Biochemist: Our target is a cyclophilin-like domain-containing protein from Neolewinella marina, perhaps just one domain of it. Which surface does the binder cover?

Structural biologist: A patch of strands carrying the target's Leu75, Glu79, Glu83 and Tyr106, flanked by loops with Tyr93, Lys94 and Ser121 to Tyr124. The patch mixes aromatic rings with charges of both signs. The structures and the verdicts on binding are all computed; no laboratory affinity measurement supports them.

Biochemist: The binder is a nanobody, numbered sequentially along the chain shown. Here are both sequences.
Target: MSPAFVLLSGWLVFGGPACAQPTGNSLSDDTDPQLSQANRTLHIGQDTFEVLLTESASTTELLSLLPLTLEMEDLHANEKYAELPRALPTSPYKPGEIQAGDVMLYGSTTLVIFYETFPTSYRYTKLGRIGNVSGLKAALGAGSVAVRLERGQ
Starting binder: QVQLQESGGGLVQAGGSLRLSCAASGSDGDFEEMGWYRQAPGKEREQVAGITYIRRAKYADSVKGRFTISRDNDTVYLQMNSLKPEDTAVYYCAAMSFIDPYSDNYEIYWGQGTQVTVSS

Folding the sequences together gives this model.
Amino acid sequence: MSPAFVLLSGWLVFGGPACAQPTGNSLSDDTDPQLSQANRTLHIGQDTFEVLLTESASTTELLSLLPLTLEMEDLHANEKYAELPRALPTSPYKPGEIQAGDVMLYGSTTLVIFYETFPTSYRYTKLGRIGNVSGLKAALGAGSVAVRLERGQ
Amino acid sequence: QVQLQESGGGLVQAGGSLRLSCAASGSDGDFEEMGWYRQAPGKEREQVAGITYIRRAKYADSVKGRFTISRDNDTVYLQMNSLKPEDTAVYYCAAMSFIDPYSDNYEIYWGQGTQVTVSS
Repeated sequence: MSPAFVLLSGWLVFGGPACAQPTGNSLSDDTDPQLSQANRTLHIGQDTFEVLLTESASTTELLSLLPLTLEMEDLHANEKYAELPRALPTSPYKPGEIQAGDVMLYGSTTLVIFYETFPTSYRYTKLGRIGNVSGLKAALGAGSVAVRLERGQ
Repeated sequence: QVQLQESGGGLVQAGGSLRLSCAASGSDGDFEEMGWYRQAPGKEREQVAGITYIRRAKYADSVKGRFTISRDNDTVYLQMNSLKPEDTAVYYCAAMSFIDPYSDNYEIYWGQGTQVTVSS
């Protein structure tokens, strides 16, 4: 069974007035079917971000907690964190470098959303990443912030 | 080489307060956890408090509510209030990091200790 061709449909494009073509952007290489299939949504105020979760024991259990509203605290002006209502399975590793948009588990109970790129020696379990980080830092703001993670459509 | 230097110990009467501090020196300590252990004469070393890099704290039951741990990068503090004679011990700063990217092997670095004596 090879349905990959059938599952390549992406988001419908809005015909809004800001249809000015993005100049030289990466639309030419947007062949990631996981983004179109793994439609998890992070809401921050009026802003919405798509979250691409890995396929793992950790993310299977995370999905069972959704929808999830968290009050996230800031740490080091590069990440937000919050406690999950229960522990998840872990597979810790040292990423060496964090990328803005990384979504990680610290220990077994702490969800972390990174909004800066920086080196690290800490260990995390990878949960996923935010596909388009444009506006993420601004939406998260400087202090504590409420976020809602939910299954997408 | 990582070195941990404690300060703030001393003699205090029961009910009093002390604040311990510990700074790591050497390179680059990205420590998953830092904390305080103590050892009274004739007893095993026991953890008093620990704090992760994301400032999640844990405490021994015997000190919960009286002691507060805090952390600023590679410096850790222990505010000790309502001290009791049973808190008398040598207090050791500790820092823990994992050795390998994908294993549970870890290293604990220890300070030299600072004496806390609580008189009745």
The first variant changes serine 103 to proline. What does Ser103 do?

Structural biologist: Its backbone hydrogen-bonds to the target's Arg123. The substitution is predicted to be harmful, so the start remains the current lead. The model cannot place Pro103 reliably. Proline stiffens the backbone and lacks its usual N–H, which may cost that contact.

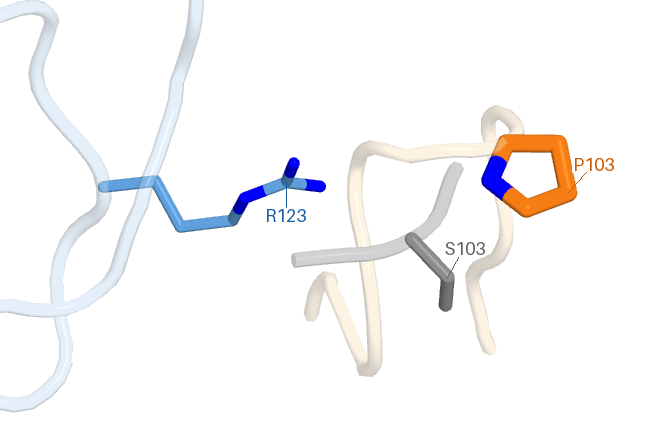
Serine 103 to proline near the target's Arg123, with the old side chain gray, the new one orange and the target blue, laid onto the earlier pose. These views use one predicted model apiece and draw its polar contacts as dashes; the text goes by what most predictions agree on, which may be fewer bonds.

Biochemist: Next, four together: aspartate 30 to leucine, phenylalanine 31 to threonine, glutamate 32 to isoleucine and aspartate 100 to asparagine.

Structural biologist: Asp30 hydrogen-bonds to the target's Ser121 and sits against Tyr122. Glu32 bonds to the target's Tyr106 and Arg123, while Phe31 and Asp100 make only slight contact. This variant is predicted to bind far worse, and the lead stands. No reliable pose emerges. Losing acidic groups beside Arg123 may contribute, but the four changes can't be separated.

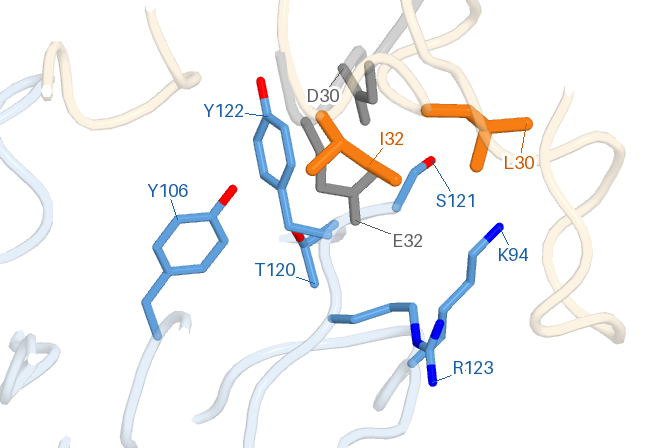
Aspartate 30 to leucine and glutamate 32 to isoleucine, near the target's Tyr106, Ser121, Tyr122 and Arg123, laid onto the earlier pose.

Biochemist: What about tyrosine 53 to phenylalanine?

Structural biologist: Tyr53 lies against the target's Leu75, Tyr106, Tyr122 and Tyr124, and hydrogen-bonds to Glu79 and Tyr124. The calculation disfavors the substitution, and it is not kept. The new placement is unreliable. Phenylalanine keeps the ring but loses the hydroxyl, so the missing hydrogen bonds are a plausible cause.

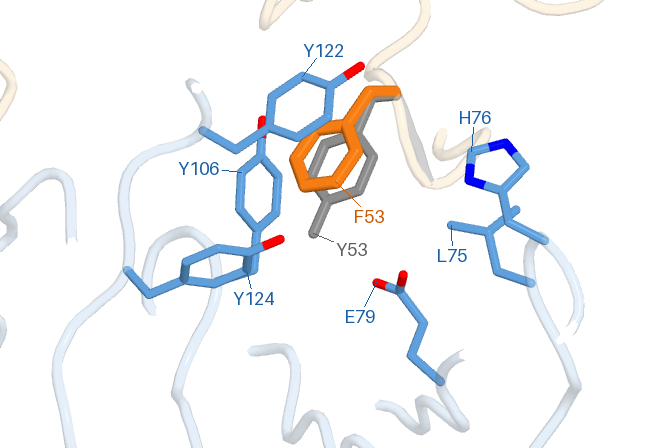
Tyrosine 53 to phenylalanine near the target's Leu75, Glu79, Tyr106 and Tyr124, laid onto the earlier pose.

Biochemist: And tyrosine 102 to glutamine?

Structural biologist: Tyr102 rests on the target's Tyr93. Replacing it is predicted to be harmless, with no real change, so the lead keeps its tyrosine. The binder shifts, and Gln102 just grazes the target's Pro92. Perhaps the original ring contact contributes little.

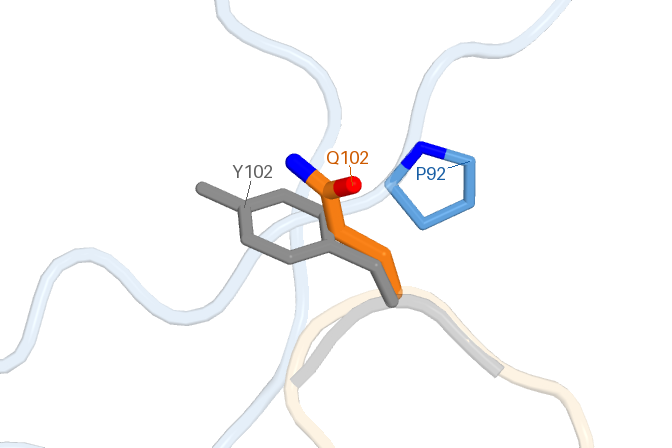
Tyrosine 102 to glutamine near the target's Pro92, with the old binder laid onto the new pose.

Biochemist: Now a pair: phenylalanine 98 to tyrosine and proline 101 to alanine.

Structural biologist: Phe98 sits on the target's Arg123, and its backbone bonds to Lys94. Pro101 rests on that same lysine. Together the substitutions are expected to help, and both carry forward into a new lead. Tyr98 repeats the old contacts, while Ala101 adds a backbone-to-backbone hydrogen bond with Lys94. That bond may explain the gain, though neither change was tested alone.

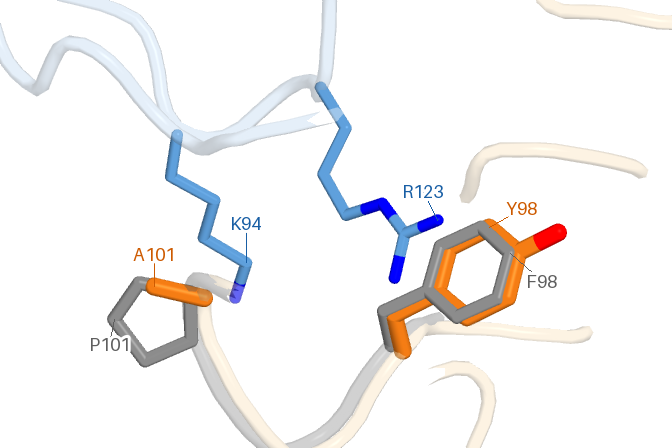
Phenylalanine 98 to tyrosine and proline 101 to alanine, near the target's Lys94 and Arg123.

Biochemist: On that lead, consider glycine 29 to serine, phenylalanine 31 to arginine, tyrosine 53 to tryptophan and aspartate 104 to histidine.

Structural biologist: Gly29 and Phe31 lightly touch the target's Tyr122. Tyr53 holds its strand contacts, and Asp104 forms a salt bridge with Arg123. The set is predicted to destabilize the complex severely, and none of it is kept. There is no dependable pose. Loss of the negative charge opposite Arg123 could matter, but so could any of the others.

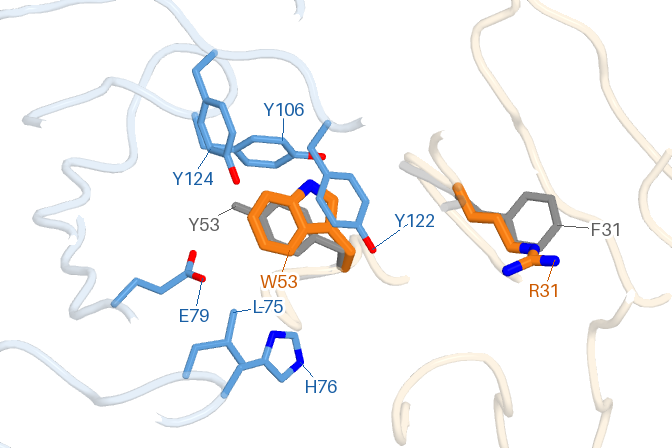
Phenylalanine 31 to arginine and tyrosine 53 to tryptophan, near the target's Leu75, Glu79, Tyr122 and Tyr124, laid onto the earlier pose.

Biochemist: Next door, isoleucine 54 to tyrosine?

Structural biologist: Ile54 lies against the target's Leu75, Tyr81 and Tyr106. This single substitution is predicted to stabilize the complex, and it joins the lead. Tyr54 keeps those contacts, reaches Thr110, Val112 and Tyr124, and hydrogen-bonds to Glu79 and Tyr124. A larger, aromatic side chain with a hydroxyl probably suits this mixed patch. Tyr53 now gives up Glu79 and bonds to the target's His76 instead.

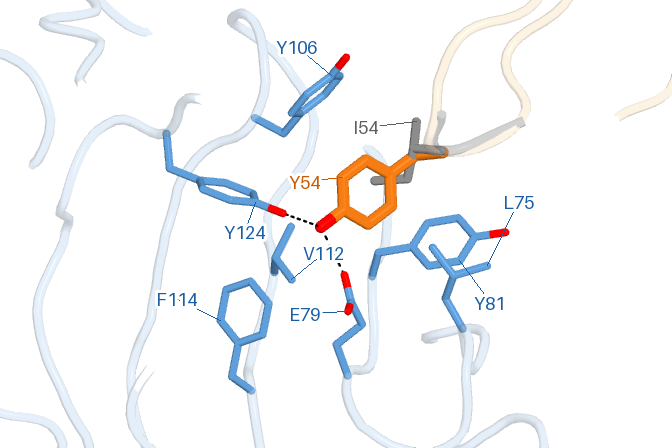
Isoleucine 54 to tyrosine near the target's Leu75, Glu79, Tyr81 and Tyr124, with the old binder laid onto the new pose.

Biochemist: Then glycine 35 to isoleucine, arginine 56 to histidine, tyrosine 102 to tryptophan and aspartate 104 to isoleucine.

Structural biologist: Gly35 has no steady contact. Arg56 pairs with the target's Glu83, bonds to Thr109 and covers Val13 and Phe14. Tyr102 rests on Tyr93, and Asp104 pairs with Arg123. Together the changes are expected to hurt badly, so the lead is unchanged. His56 still touches Glu83 and Trp102 still covers Tyr93, but both salt bridges vanish. That loss of charge pairing is a likely factor, not a proven one.

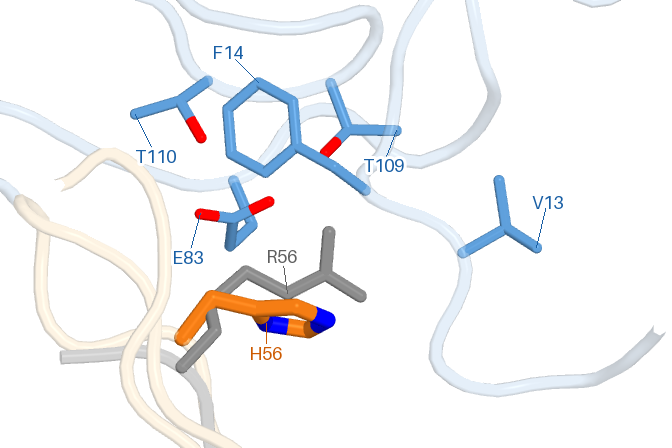
Arginine 56 to histidine near the target's Val13, Phe14, Glu83 and Thr109.

Biochemist: How about threonine 52 to proline with tyrosine 53 to glycine?

Structural biologist: Thr52 touches the target's Val13, while Tyr53 covers Leu75, His76 and Tyr122 and bonds to His76. The pair is strongly disfavored by the calculation and is dropped. Neither new residue is placed reliably. Glycine has no side chain to replace tyrosine's contacts, though proline may also contribute.

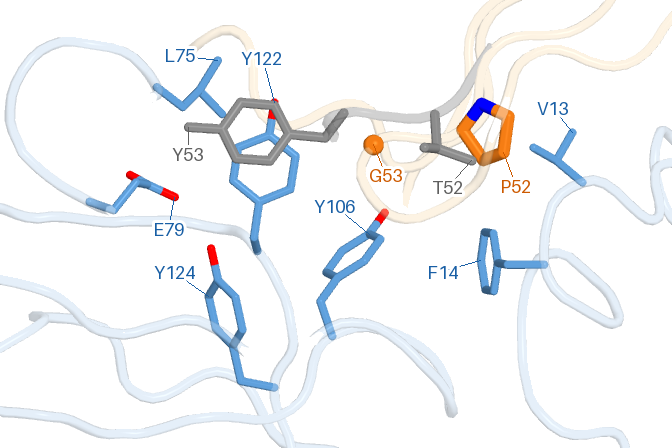
Threonine 52 to proline and tyrosine 53 to glycine, near the target's Val13, Leu75, Tyr106 and Tyr122, laid onto the earlier pose.

Biochemist: Arginine 56 to phenylalanine, by itself?

Structural biologist: Arg56 still has its salt bridge to the target's Glu83, its bond to Thr109 and its packing on Val13 and Phe14. The variant is predicted to bind worse, and arginine stays. Phe56 retains only Val13. An uncharged ring cannot pair with Glu83, which probably accounts for the loss.

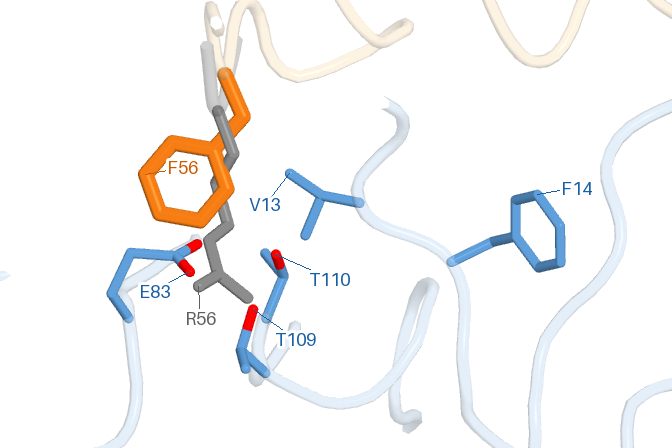
Arginine 56 to phenylalanine near the target's Val13, Phe14, Glu83 and Thr109.

Biochemist: Another four: glycine 50 to leucine, tyrosine 53 to leucine, arginine 56 to aspartate and tyrosine 98 to valine.

Structural biologist: Gly50 skims the target's Trp11. Tyr53 and Arg56 hold the contacts just described, and Tyr98 covers Pro17 and Arg123 while its backbone bonds to Lys94. The combination is predicted to be very harmful, and the lead holds. The pose is unreliable. Asp56 would put a negative charge near Glu83, a plausible source of repulsion among several possible faults.

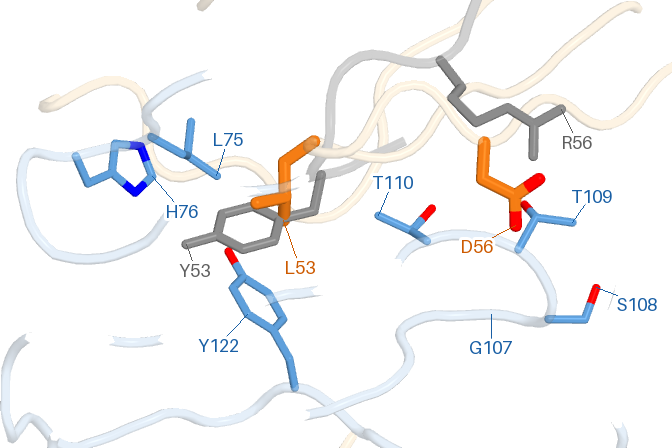
Tyrosine 53 to leucine and arginine 56 to aspartate, near the target's Leu75, His76, Thr109 and Tyr122.

Biochemist: Arginine 56 to tryptophan and tyrosine 98 to tryptophan?

Structural biologist: The old residues make those same contacts with Glu83, Thr109, Arg123 and Lys94 on the target. The double variant is expected to hurt greatly, so neither change is adopted. Trp56 does hydrogen-bond to Glu83 and Thr110, and Trp98 keeps Lys94 and Arg123. But the salt bridge is gone, and the binder's Gln47 loses the target's Trp11. A neutral side chain at 56 may be part of the problem.

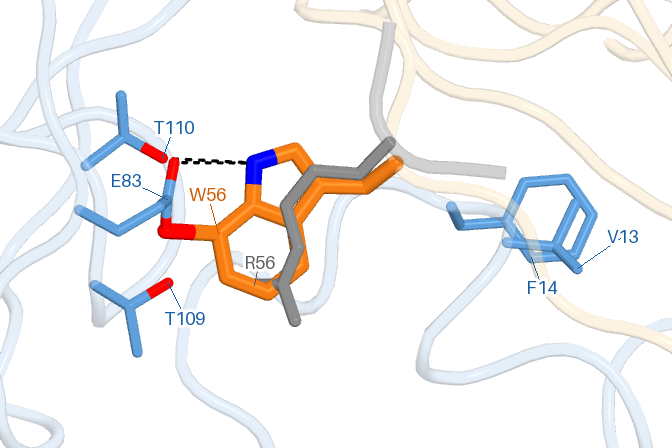
Arginine 56 to tryptophan near the target's Val13, Phe14, Glu83 and Thr110.

Biochemist: Now tyrosine 54 to valine, arginine 56 to lysine, tyrosine 98 to phenylalanine and the binder's tyrosine 106 to serine.

Structural biologist: Tyr54 spans the target's strands from Leu75 to Tyr124, Arg56 pairs with Glu83, and Tyr98 covers Arg123. The binder's Tyr106 merely brushes Ser9. This set is predicted to bind far worse and is set aside. No side chain is placed with certainty. Valine is too small to replace Tyr54's broad contacts, a possible cause that the other three changes obscure.

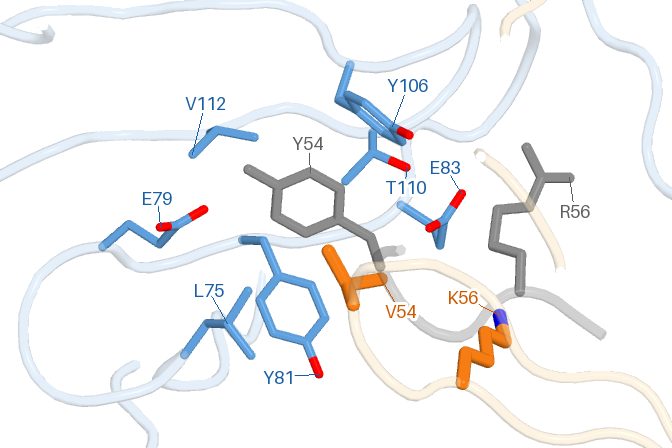
Tyrosine 54 to valine and arginine 56 to lysine, near the target's Leu75, Glu79, Glu83 and Tyr106.

Biochemist: Tyrosine 53 to lysine, alanine 101 to glycine, aspartate 104 to leucine and the binder's tyrosine 106 to leucine?

Structural biologist: Tyr53 bonds to the target's His76, Ala101 to Lys94, and Asp104 pairs with Arg123; the binder's Tyr106 grazes Ser9. The calculation disfavors the group heavily, leaving the lead intact. Again the pose is unreliable. Leucine cannot form Asp104's salt bridge, but blame cannot be assigned to one change.

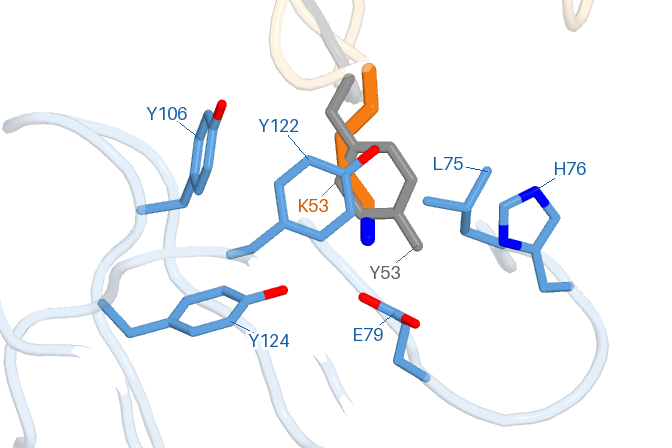
Tyrosine 53 to lysine near the target's Leu75, His76, Tyr106 and Tyr122.

Biochemist: Glycine 50 to serine?

Structural biologist: Gly50 only skims the target's Trp11. The swap is predicted to be neutral, so glycine remains. Ser50 skims Trp11 too, while the binder's Tyr37 and Ile108 lose contact with Leu8. Such a small change at a lightly used position may simply matter little.

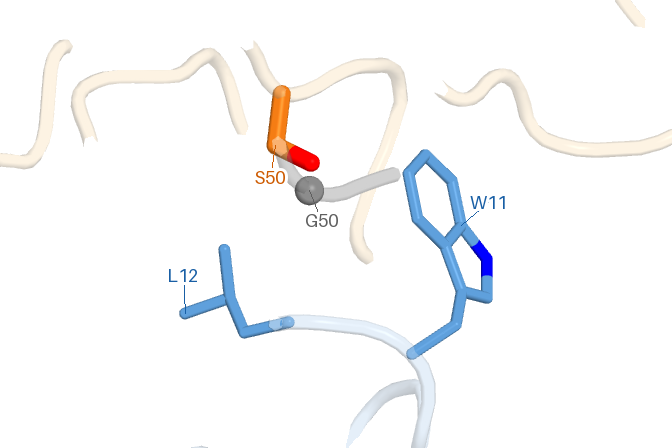
Glycine 50 to serine near the target's Trp11 and Leu12.

Biochemist: Tyrosine 53 to lysine again, now with isoleucine 108 to phenylalanine?

Structural biologist: Tyr53 covers the target's Leu75, His76 and Tyr122, and Ile108 touches Leu8. The pair is predicted to destabilize the complex markedly, and the lead keeps both originals. Lys53 retains only Leu75, whereas Phe108 still meets Leu8. Lysine has no ring to offer these neighbors, a likely weakness, though the pair was not separated.

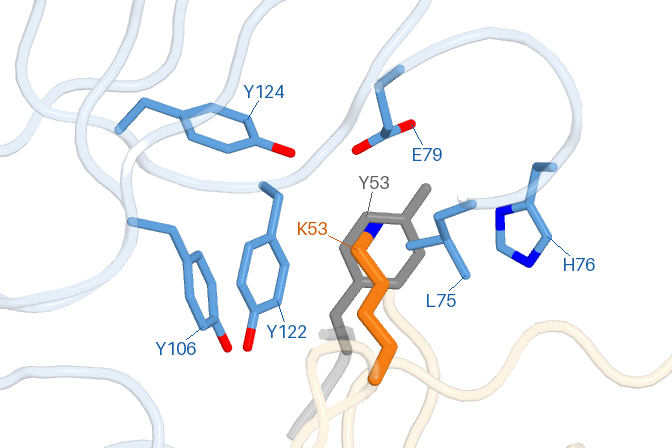
Tyrosine 53 to lysine near the target's Leu75, His76, Tyr106 and Tyr122.

Biochemist: Glutamate 32 to aspartate?

Structural biologist: Glu32 hydrogen-bonds to the target's Tyr106 and to the backbone of Arg123. Shortening it is predicted to be helpful, and Asp32 enters the lead. It keeps the Tyr106 bonds and packs against Tyr122, but gives up the one to Arg123. The contacts don't clearly explain the gain; the shorter acid may simply fit better.

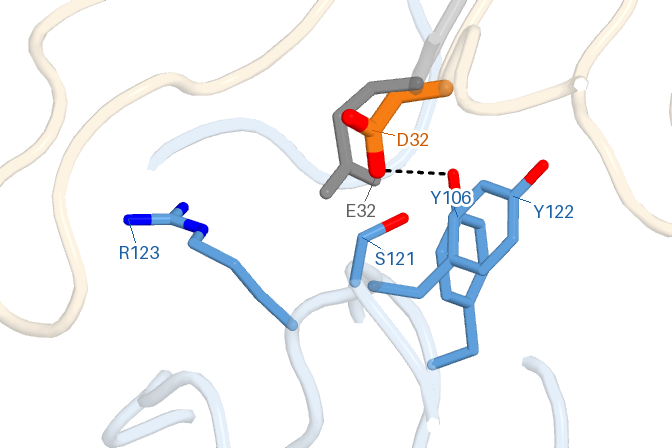
Glutamate 32 to aspartate near the target's Tyr106, Tyr122 and Arg123.

Biochemist: And glycine 29 to leucine, aspartate 30 to tyrosine, arginine 56 to lysine and tyrosine 98 to phenylalanine?

Structural biologist: Gly29 grazes the target's Tyr122, Asp30 bonds to Ser121, Arg56 pairs with Glu83, and Tyr98 meets Lys94 and Arg123. Together they are favored by the calculation, and all four carry forward. The binder shifts. Tyr30 spreads over Thr120, Ser121 and Tyr122, Lys56 keeps the Glu83 salt bridge, and Phe98 stays on Arg123 but loses Lys94. Tyr30's added aromatic surface may help, though its share is unknown.

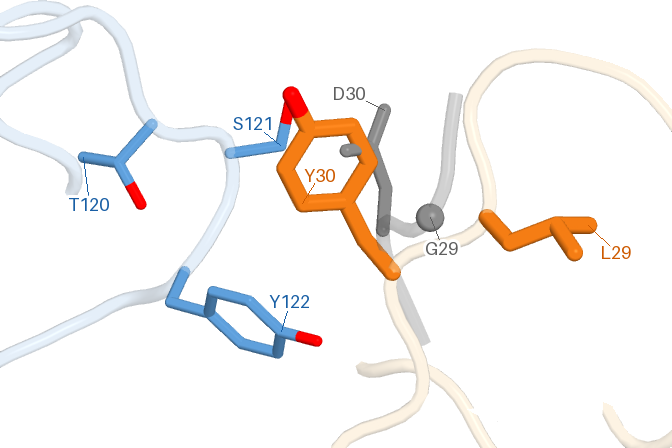
Glycine 29 to leucine and aspartate 30 to tyrosine, near the target's Thr120, Ser121 and Tyr122.

Biochemist: So which design finishes best?

Structural biologist: That last variant, predicted to bind far better than the start. It carries Leu29, Tyr30, Asp32, Tyr54, Lys56 and Ala101; position 98 has returned to phenylalanine.
Final binder: QVQLQESGGGLVQAGGSLRLSCAASGSDLYFDEMGWYRQAPGKEREQVAGITYYRKAKYADSVKGRFTISRDNDTVYLQMNSLKPEDTAVYYCAAMSFIDAYSDNYEIYWGQGTQVTVSS

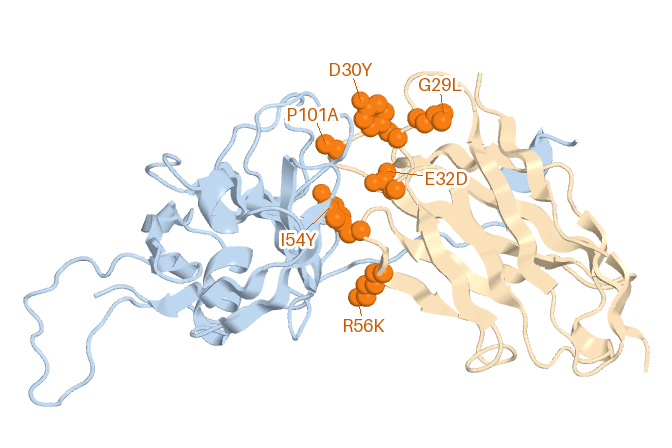
The whole final complex, target pale blue and binder pale orange, with side chains that differ from the start shown as orange spheres.

Biochemist: What does this target want from a binder?

Structural biologist: The predictions favor tyrosines at 53 and 54 over the target's Leu75, His76, Glu79 and Tyr124. Phenylalanine at 53 alone is disfavored, and tryptophan, glycine, leucine and lysine there appear only in failed combinations. At 56, they favor a positive charge facing Glu83: phenylalanine alone hurts, while lysine appears in both a failed set and a successful one.

Biochemist: And the other loops?

Structural biologist: Aspartate is favored at 32, facing Tyr106. Tyrosine at 30 looks promising beside Tyr122, but was tested only in company. Position 98 accepts phenylalanine or tyrosine within successful sets. Keeping Asp104 opposite Arg123 seems prudent, since every set that removed it failed, though never in isolation. Avoid proline at 103. Positions 50 and 102 tolerate serine and glutamine respectively, so they look like poor places to seek large gains.